# Substitutions in a minibinder against polyketide-8 synthase acyl carrier protein

The target is the polyketide-8 synthase acyl carrier protein from Actinomycetes.

Target sequence: MAEITDDIRERVKKIVCDILEVEPAELTETTVYTEEFGADSLAVIEILTALEDTLDVSIDQAEAPRMVSLAGIYDVLAEA

Starting binder sequence: MSKEEVKELTFKYIKQARRAANKYKGVPEVKEAFESVLELLLNAKRGKRVDVNDWKIAEDKLVSVADKLSKEEIDIAANILLFLAYIIEEQEKQ

Backbone model:
Amino acid sequence: MAEITDDIRERVKKIVCDILEVEPAELTETTVYTEEFGADSLAVIEILTALEDTLDVSIDQAEAPRMVSLAGIYDVLAEA
Amino acid sequence: MSKEEVKELTFKYIKQARRAANKYKGVPEVKEAFESVLELLLNAKRGKRVDVNDWKIAEDKLVSVADKLSKEEIDIAANILLFLAYIIEEQEKQ
Repeated sequence: MAEITDDIRERVKKIVCDILEVEPAELTETTVYTEEFGADSLAVIEILTALEDTLDVSIDQAEAPRMVSLAGIYDVLAEA
Repeated sequence: MSKEEVKELTFKYIKQARRAANKYKGVPEVKEAFESVLELLLNAKRGKRVDVNDWKIAEDKLVSVADKLSKEEIDIAANILLFLAYIIEEQEKQ
């Protein structure tokens, strides 16, 4: 996925907010949700898996440490 | 069971386990029991090995909290455990 559209950004944010049970207003692009909301590695893998299913992409689990913020997720998706 | 049926059932059970863990946020032992099967389901989804010892631990946790669950939730937990047992057996064939 070379470019991240506004549609994809919104879909990613919805998935993350749903899994973490946080309001969209609480989650900025740079919020490190593992630090701000105490999300653990299970939550990050859950997000990764949900993104793969929703966006029909394949994400290496080794990318999980980068996927602790929306910005990190966007970078990983752009490289996929 | 076909590859497509396994994928769909894994997705369904991940959603059910997550919903149950979220419902029981205020009851840590129940939340943790459903998170333990959620972790195994995510491993299976990603093609990782599901360890039978981890399955036994998850089973023990769910049994220990069964008196706090509705009949429907007990059925969900049992179905997830049976499905994971099937996955473990299939992984042993490879």

All structures and binding outcomes described here are predicted by computation rather than measured in a laboratory.

## L42K

With L42K in binder helix 2, the modelled interface deteriorates relative to the starting design, the first incumbent. The binder's leucine rests against target L42, E46 and T49, whereas the lysine design cannot be placed reliably. Nonpolar packing probably matters more here than a possible charge pair with target E46.

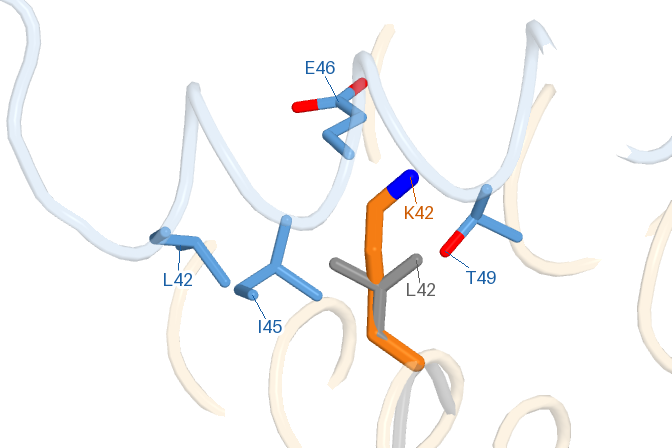
L42K overlaid on the incumbent's pose, with the old side chain gray, the new one orange, and target L42, I45, E46 and T49 blue. Each close-up shows one of several predicted models, with close polar atoms joined by dashes; the text goes by what most predictions agree on, which may be fewer bonds.

## R46M

The modelled interface deteriorates when helix 2 takes R46M. The arginine forms a salt bridge with target E52 and hydrogen bonds to target Q61 and the I59 backbone. Methionine lacks both the charge and the hydrogen-bond donors, which may explain why this design has no dependable pose.

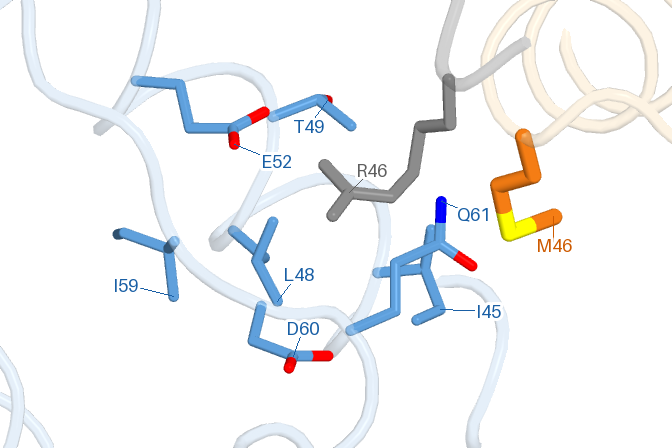
R46M beside target T49, E52, I59 and Q61.

## K25H and E39V

This design combines K25H in a binder loop with E39V in helix 2, and the modelled interface deteriorates. In the incumbent, K25 pairs with target E21 and E39 lies against target L42. The new contacts are uncertain, and the effects of the two substitutions cannot be separated.

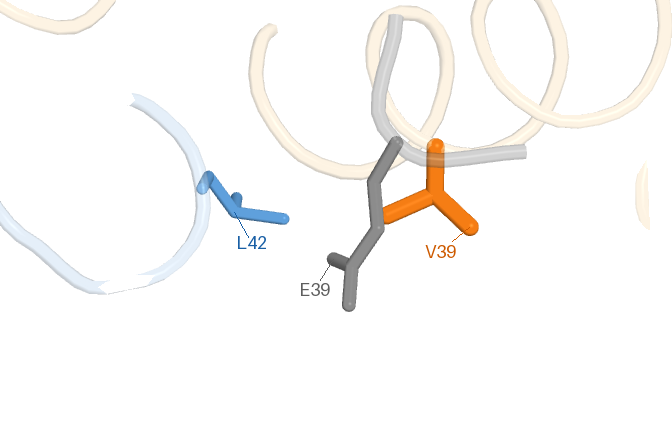
E39V next to target L42.

## N22D

Under N22D, in binder helix 1, the modelled interface deteriorates. Asparagine touches target E21 and hydrogen bonds to it. Aspartate replaces that donor with a negative charge that would plausibly repel the glutamate, although no clear binding arrangement emerges.

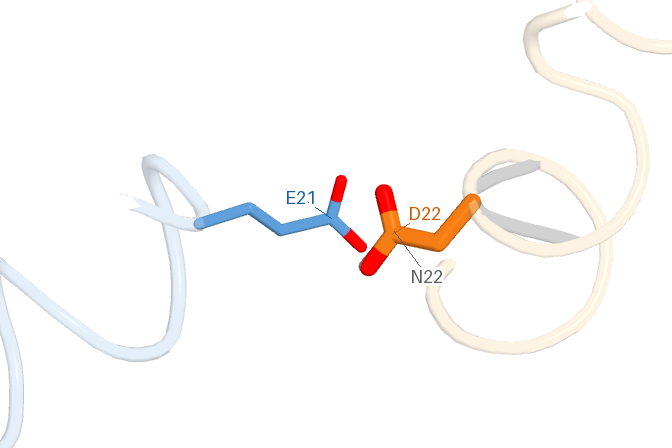
N22D superimposed on the incumbent's pose, near target E21.

## N22K

N22K puts a positive charge at the same position, and the modelled interface deteriorates. Lysine could in principle pair with target E21, but the design's placement is unresolved. Taken with N22D, this suggests that asparagine's short, neutral amide fits better than either charged side chain.

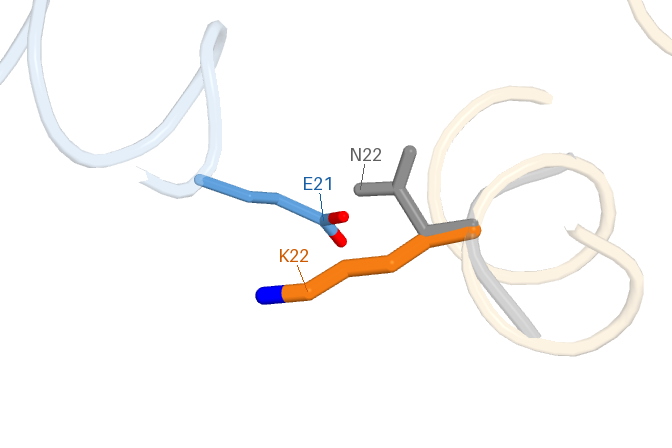
N22K and target E21, with the variant laid onto the incumbent's pose.

## R46Y

When the binder carries R46Y, the modelled interface deteriorates. No trustworthy pose is available to inspect. Tyrosine can donate a hydrogen bond, but like methionine it cannot form a salt bridge with target E52, so arginine's charge and reach appear to matter.

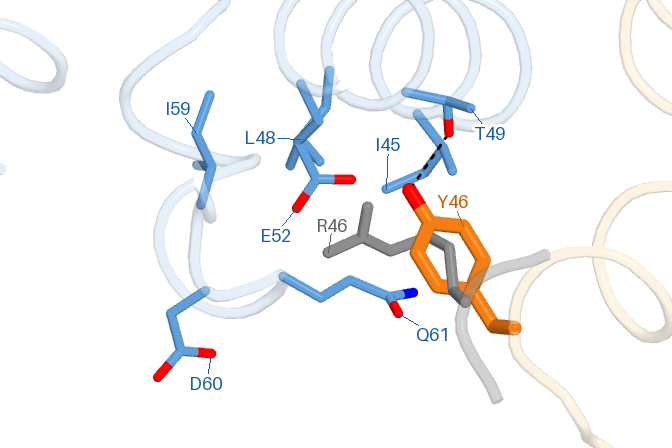
R46Y among target T49, E52, I59 and Q61.

## K45A

With K45A in helix 2, the modelled interface improves greatly. Lysine lies against target T49 and forms a salt bridge with D53, while alanine only grazes T49. Binder helix 1 now engages this patch: K7 packs and pairs with target D53, and F11 meets target T49. Meanwhile, binder N22 and R46 stop packing against target E21 and Q61, respectively.

Removing the long side chain may make room for helix 1, so even a residue with favorable contacts can be worth replacing. This design becomes the incumbent.

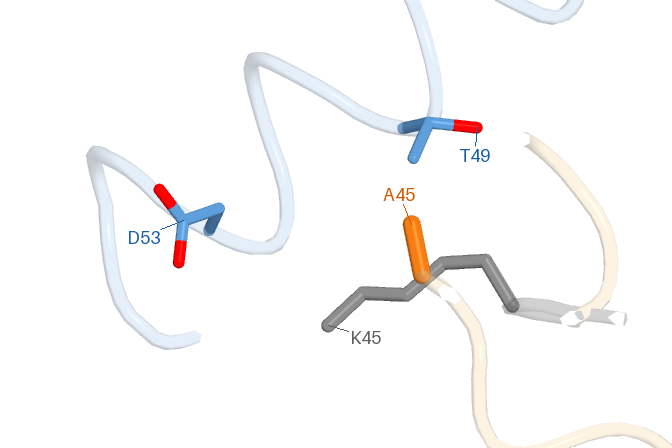
K45A facing target T49 and D53.

## E35M

Adding E35M in helix 2 leaves the modelled interface essentially unchanged. Glutamate touches target L42 but sits near the like charge of D40; methionine packs against both. Binder R18 and K31 gain salt bridges to target D40, while binder R18 and R19 lose theirs to target E21. These shifts may cancel, and the incumbent keeps E35.

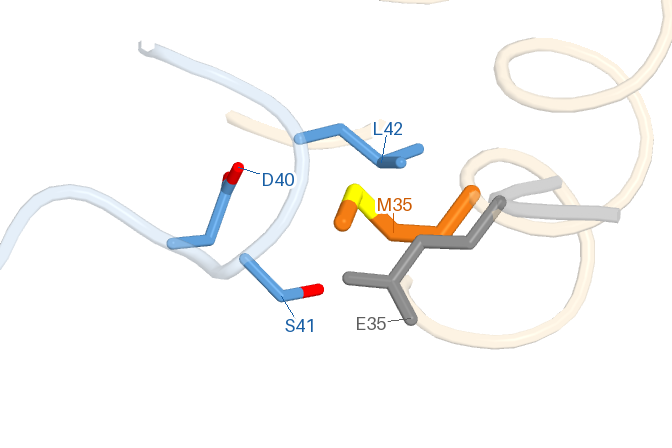
E35M alongside target D40, S41 and L42.

## K7H

After K7H in helix 1, the modelled interface deteriorates. Lysine's packing and salt bridge with target D53 give way to a hydrogen bond, probably a poor exchange because histidine is shorter and mostly neutral. Target E21 also loses its salt bridges with binder R18 and R19, though it regains contact with binder N22.

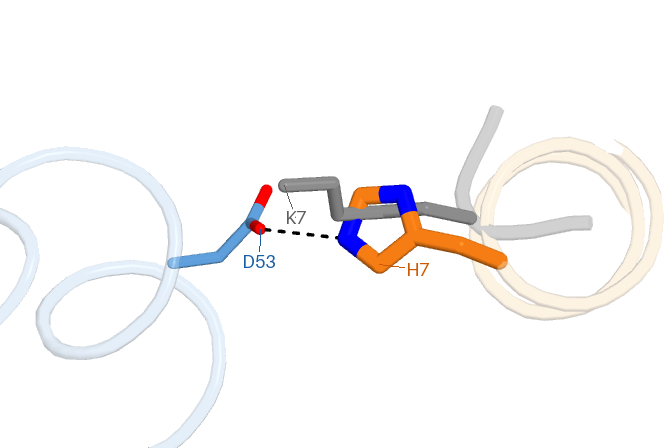
K7H opposite target D53.

## I14P and R19K

I14P and R19K enter helix 1 together, and the modelled interface deteriorates sharply. Isoleucine packs against target E46, which proline scarcely reaches. Arginine pairs with target E21, whereas lysine finds no lasting partner. Binder K7 also loses its hold on target D53. Proline may distort the helix, but this design isolates neither substitution.

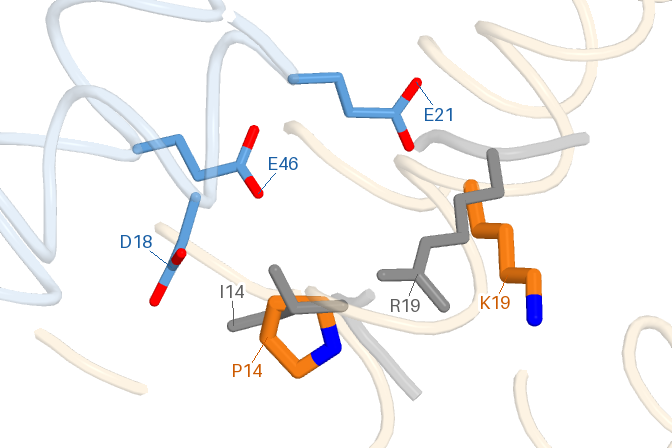
I14P and R19K with target D18, E21 and E46.

## K7Y

The modelled interface deteriorates markedly with K7Y. The incumbent's lysine pairs with target D53, while the tyrosine design has no well-defined pose. Since histidine also does worse than lysine, this position seems to prefer a flexible, positive side chain to a ring.

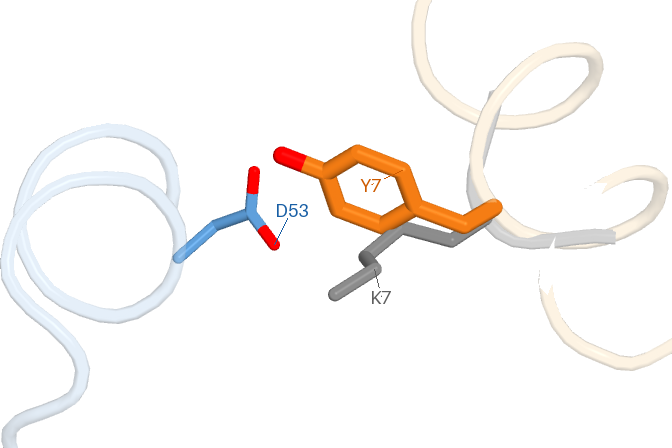
K7Y overlaid on the incumbent's pose beside target D53.

## E35Y

With E35Y in helix 2, the modelled interface deteriorates. Tyrosine keeps the packing against target L42 and replaces the like-charge approach to D40 with a hydrogen bond. These contacts look favorable and do not explain the result.

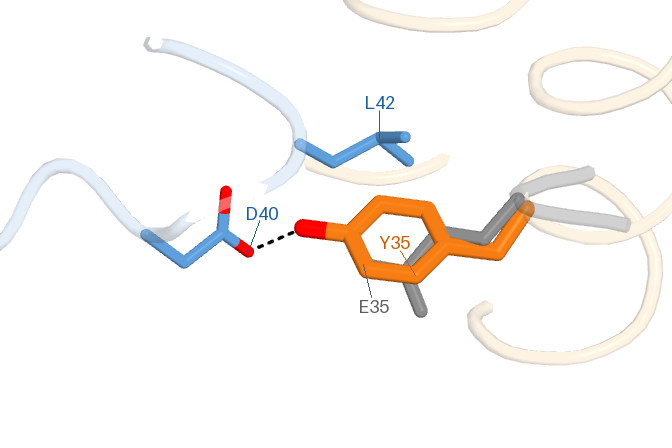
E35Y near target D40 and L42.

## E35V

E35V makes the modelled interface deteriorate substantially. Valine still touches target L42 and removes the negative charge near D40, so the contacts again offer no explanation. One possibility is that its beta-branched side chain suits the helix poorly.

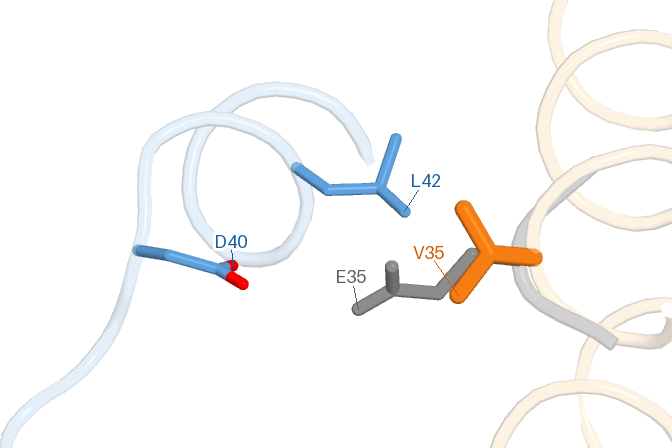
E35V beside target D40 and L42.

## F11D

When helix 1 takes F11D, the modelled interface deteriorates severely. The phenylalanine ring spreads across target T49, A50 and D53, and the aspartate design cannot be positioned with any certainty. Losing that broad surface while bringing a negative charge toward target D53 is a likely cause.

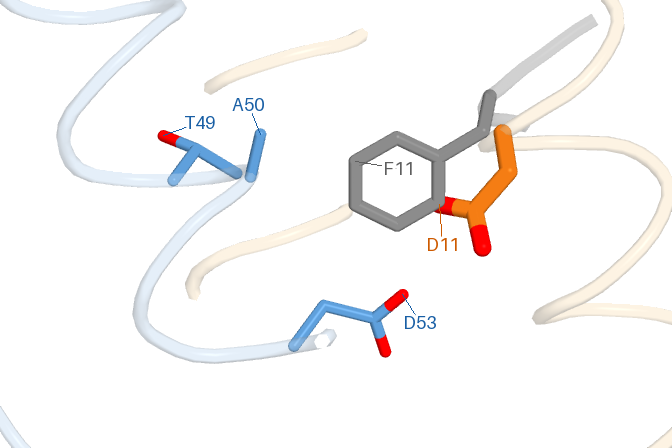
F11D with target T49, A50 and D53.

## E35D

E35D shortens the binder's acidic side chain, and the modelled interface improves. Like glutamate, aspartate touches target L42 and lies near D40, but binder K31 now forms a salt bridge with target D40. That pairing may help, although it also appears with E35M, which loses other salt bridges and brings no net gain. The incumbent now carries K45A and E35D.

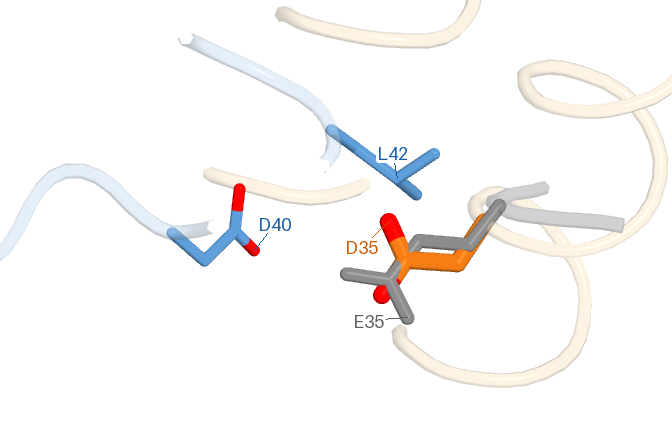
E35D next to target D40 and L42.

## I14V and L38R

With I14V in helix 1 and L38R in helix 2, the modelled interface improves. Valine preserves isoleucine's contact with target E46. Arginine keeps leucine's packing against target L42 and adds a salt bridge to target D40, which binder K31 gives up. Binder L42 trades contact with target T49 for target L42, and binder R46 again packs against target Q61.

Arginine's long stem and charged tip plausibly suit this mixed patch, but neither substitution is tested alone. Both pass into the incumbent.

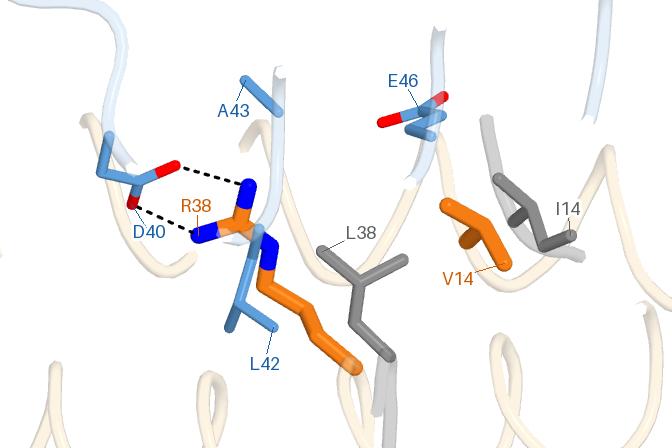
I14V and L38R around target D40, L42, A43 and E46.

## K31Y

Following K31Y in helix 2, the modelled interface deteriorates steeply. Lysine only brushes target D40, and tyrosine makes no consistent contact. However, binder R38 switches its salt bridge from target D40 to E46, and binder R46 stops packing against target Q61. A peripheral residue may therefore matter through its influence on other side chains. The incumbent keeps K31.

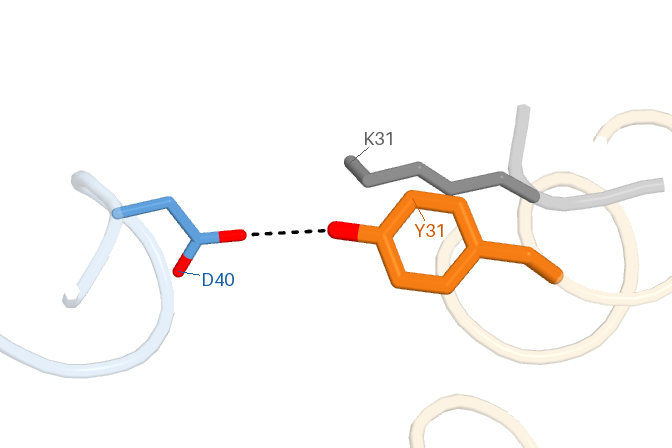
K31Y near target D40.

## The design carrying I14V, E35D, L38R and K45A

The best design overall combines these four substitutions. Its modelled interface improves greatly on that of the starting design, and its pose is predicted with confidence.

Final binder sequence: MSKEEVKELTFKYVKQARRAANKYKGVPEVKEAFDSVRELLLNAARGKRVDVNDWKIAEDKLVSVADKLSKEEIDIAANILLFLAYIIEEQEKQ

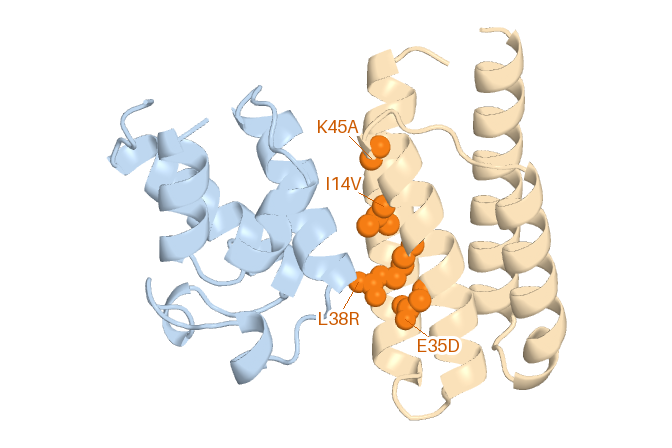
The whole final complex, with the target pale blue, the binder pale orange, and the side chains changed by I14V, E35D, L38R and K45A as orange spheres.

## What this target wants from a binder

The predictions favor long, positive side chains that reach the target's acidic residues. Binder K7 pairs with target D53, R18 with E21 and E46, R19 with E21, and R38 with D40. Binder R46 pairs with target E52 while hydrogen bonding to Q61 and the I59 backbone.

They also favor nonpolar packing among those charges: an aromatic F11 over target T49, A50 and D53, an aliphatic V14 against target E46, and binder L42 against target L42, I45 and E46. A small alanine is preferred to lysine at binder position 45. Aspartate does best among the residues tried at position 35, despite the nearby target D40.

In the binder, the predictions argue against charge at positions 11 and 42, rings at 7, 31 and 35, valine at 35, and uncharged replacements for R46. Charged replacements for N22 fare poorly in the starting design, and proline at 14 is suspect, though it is tested only alongside R19K.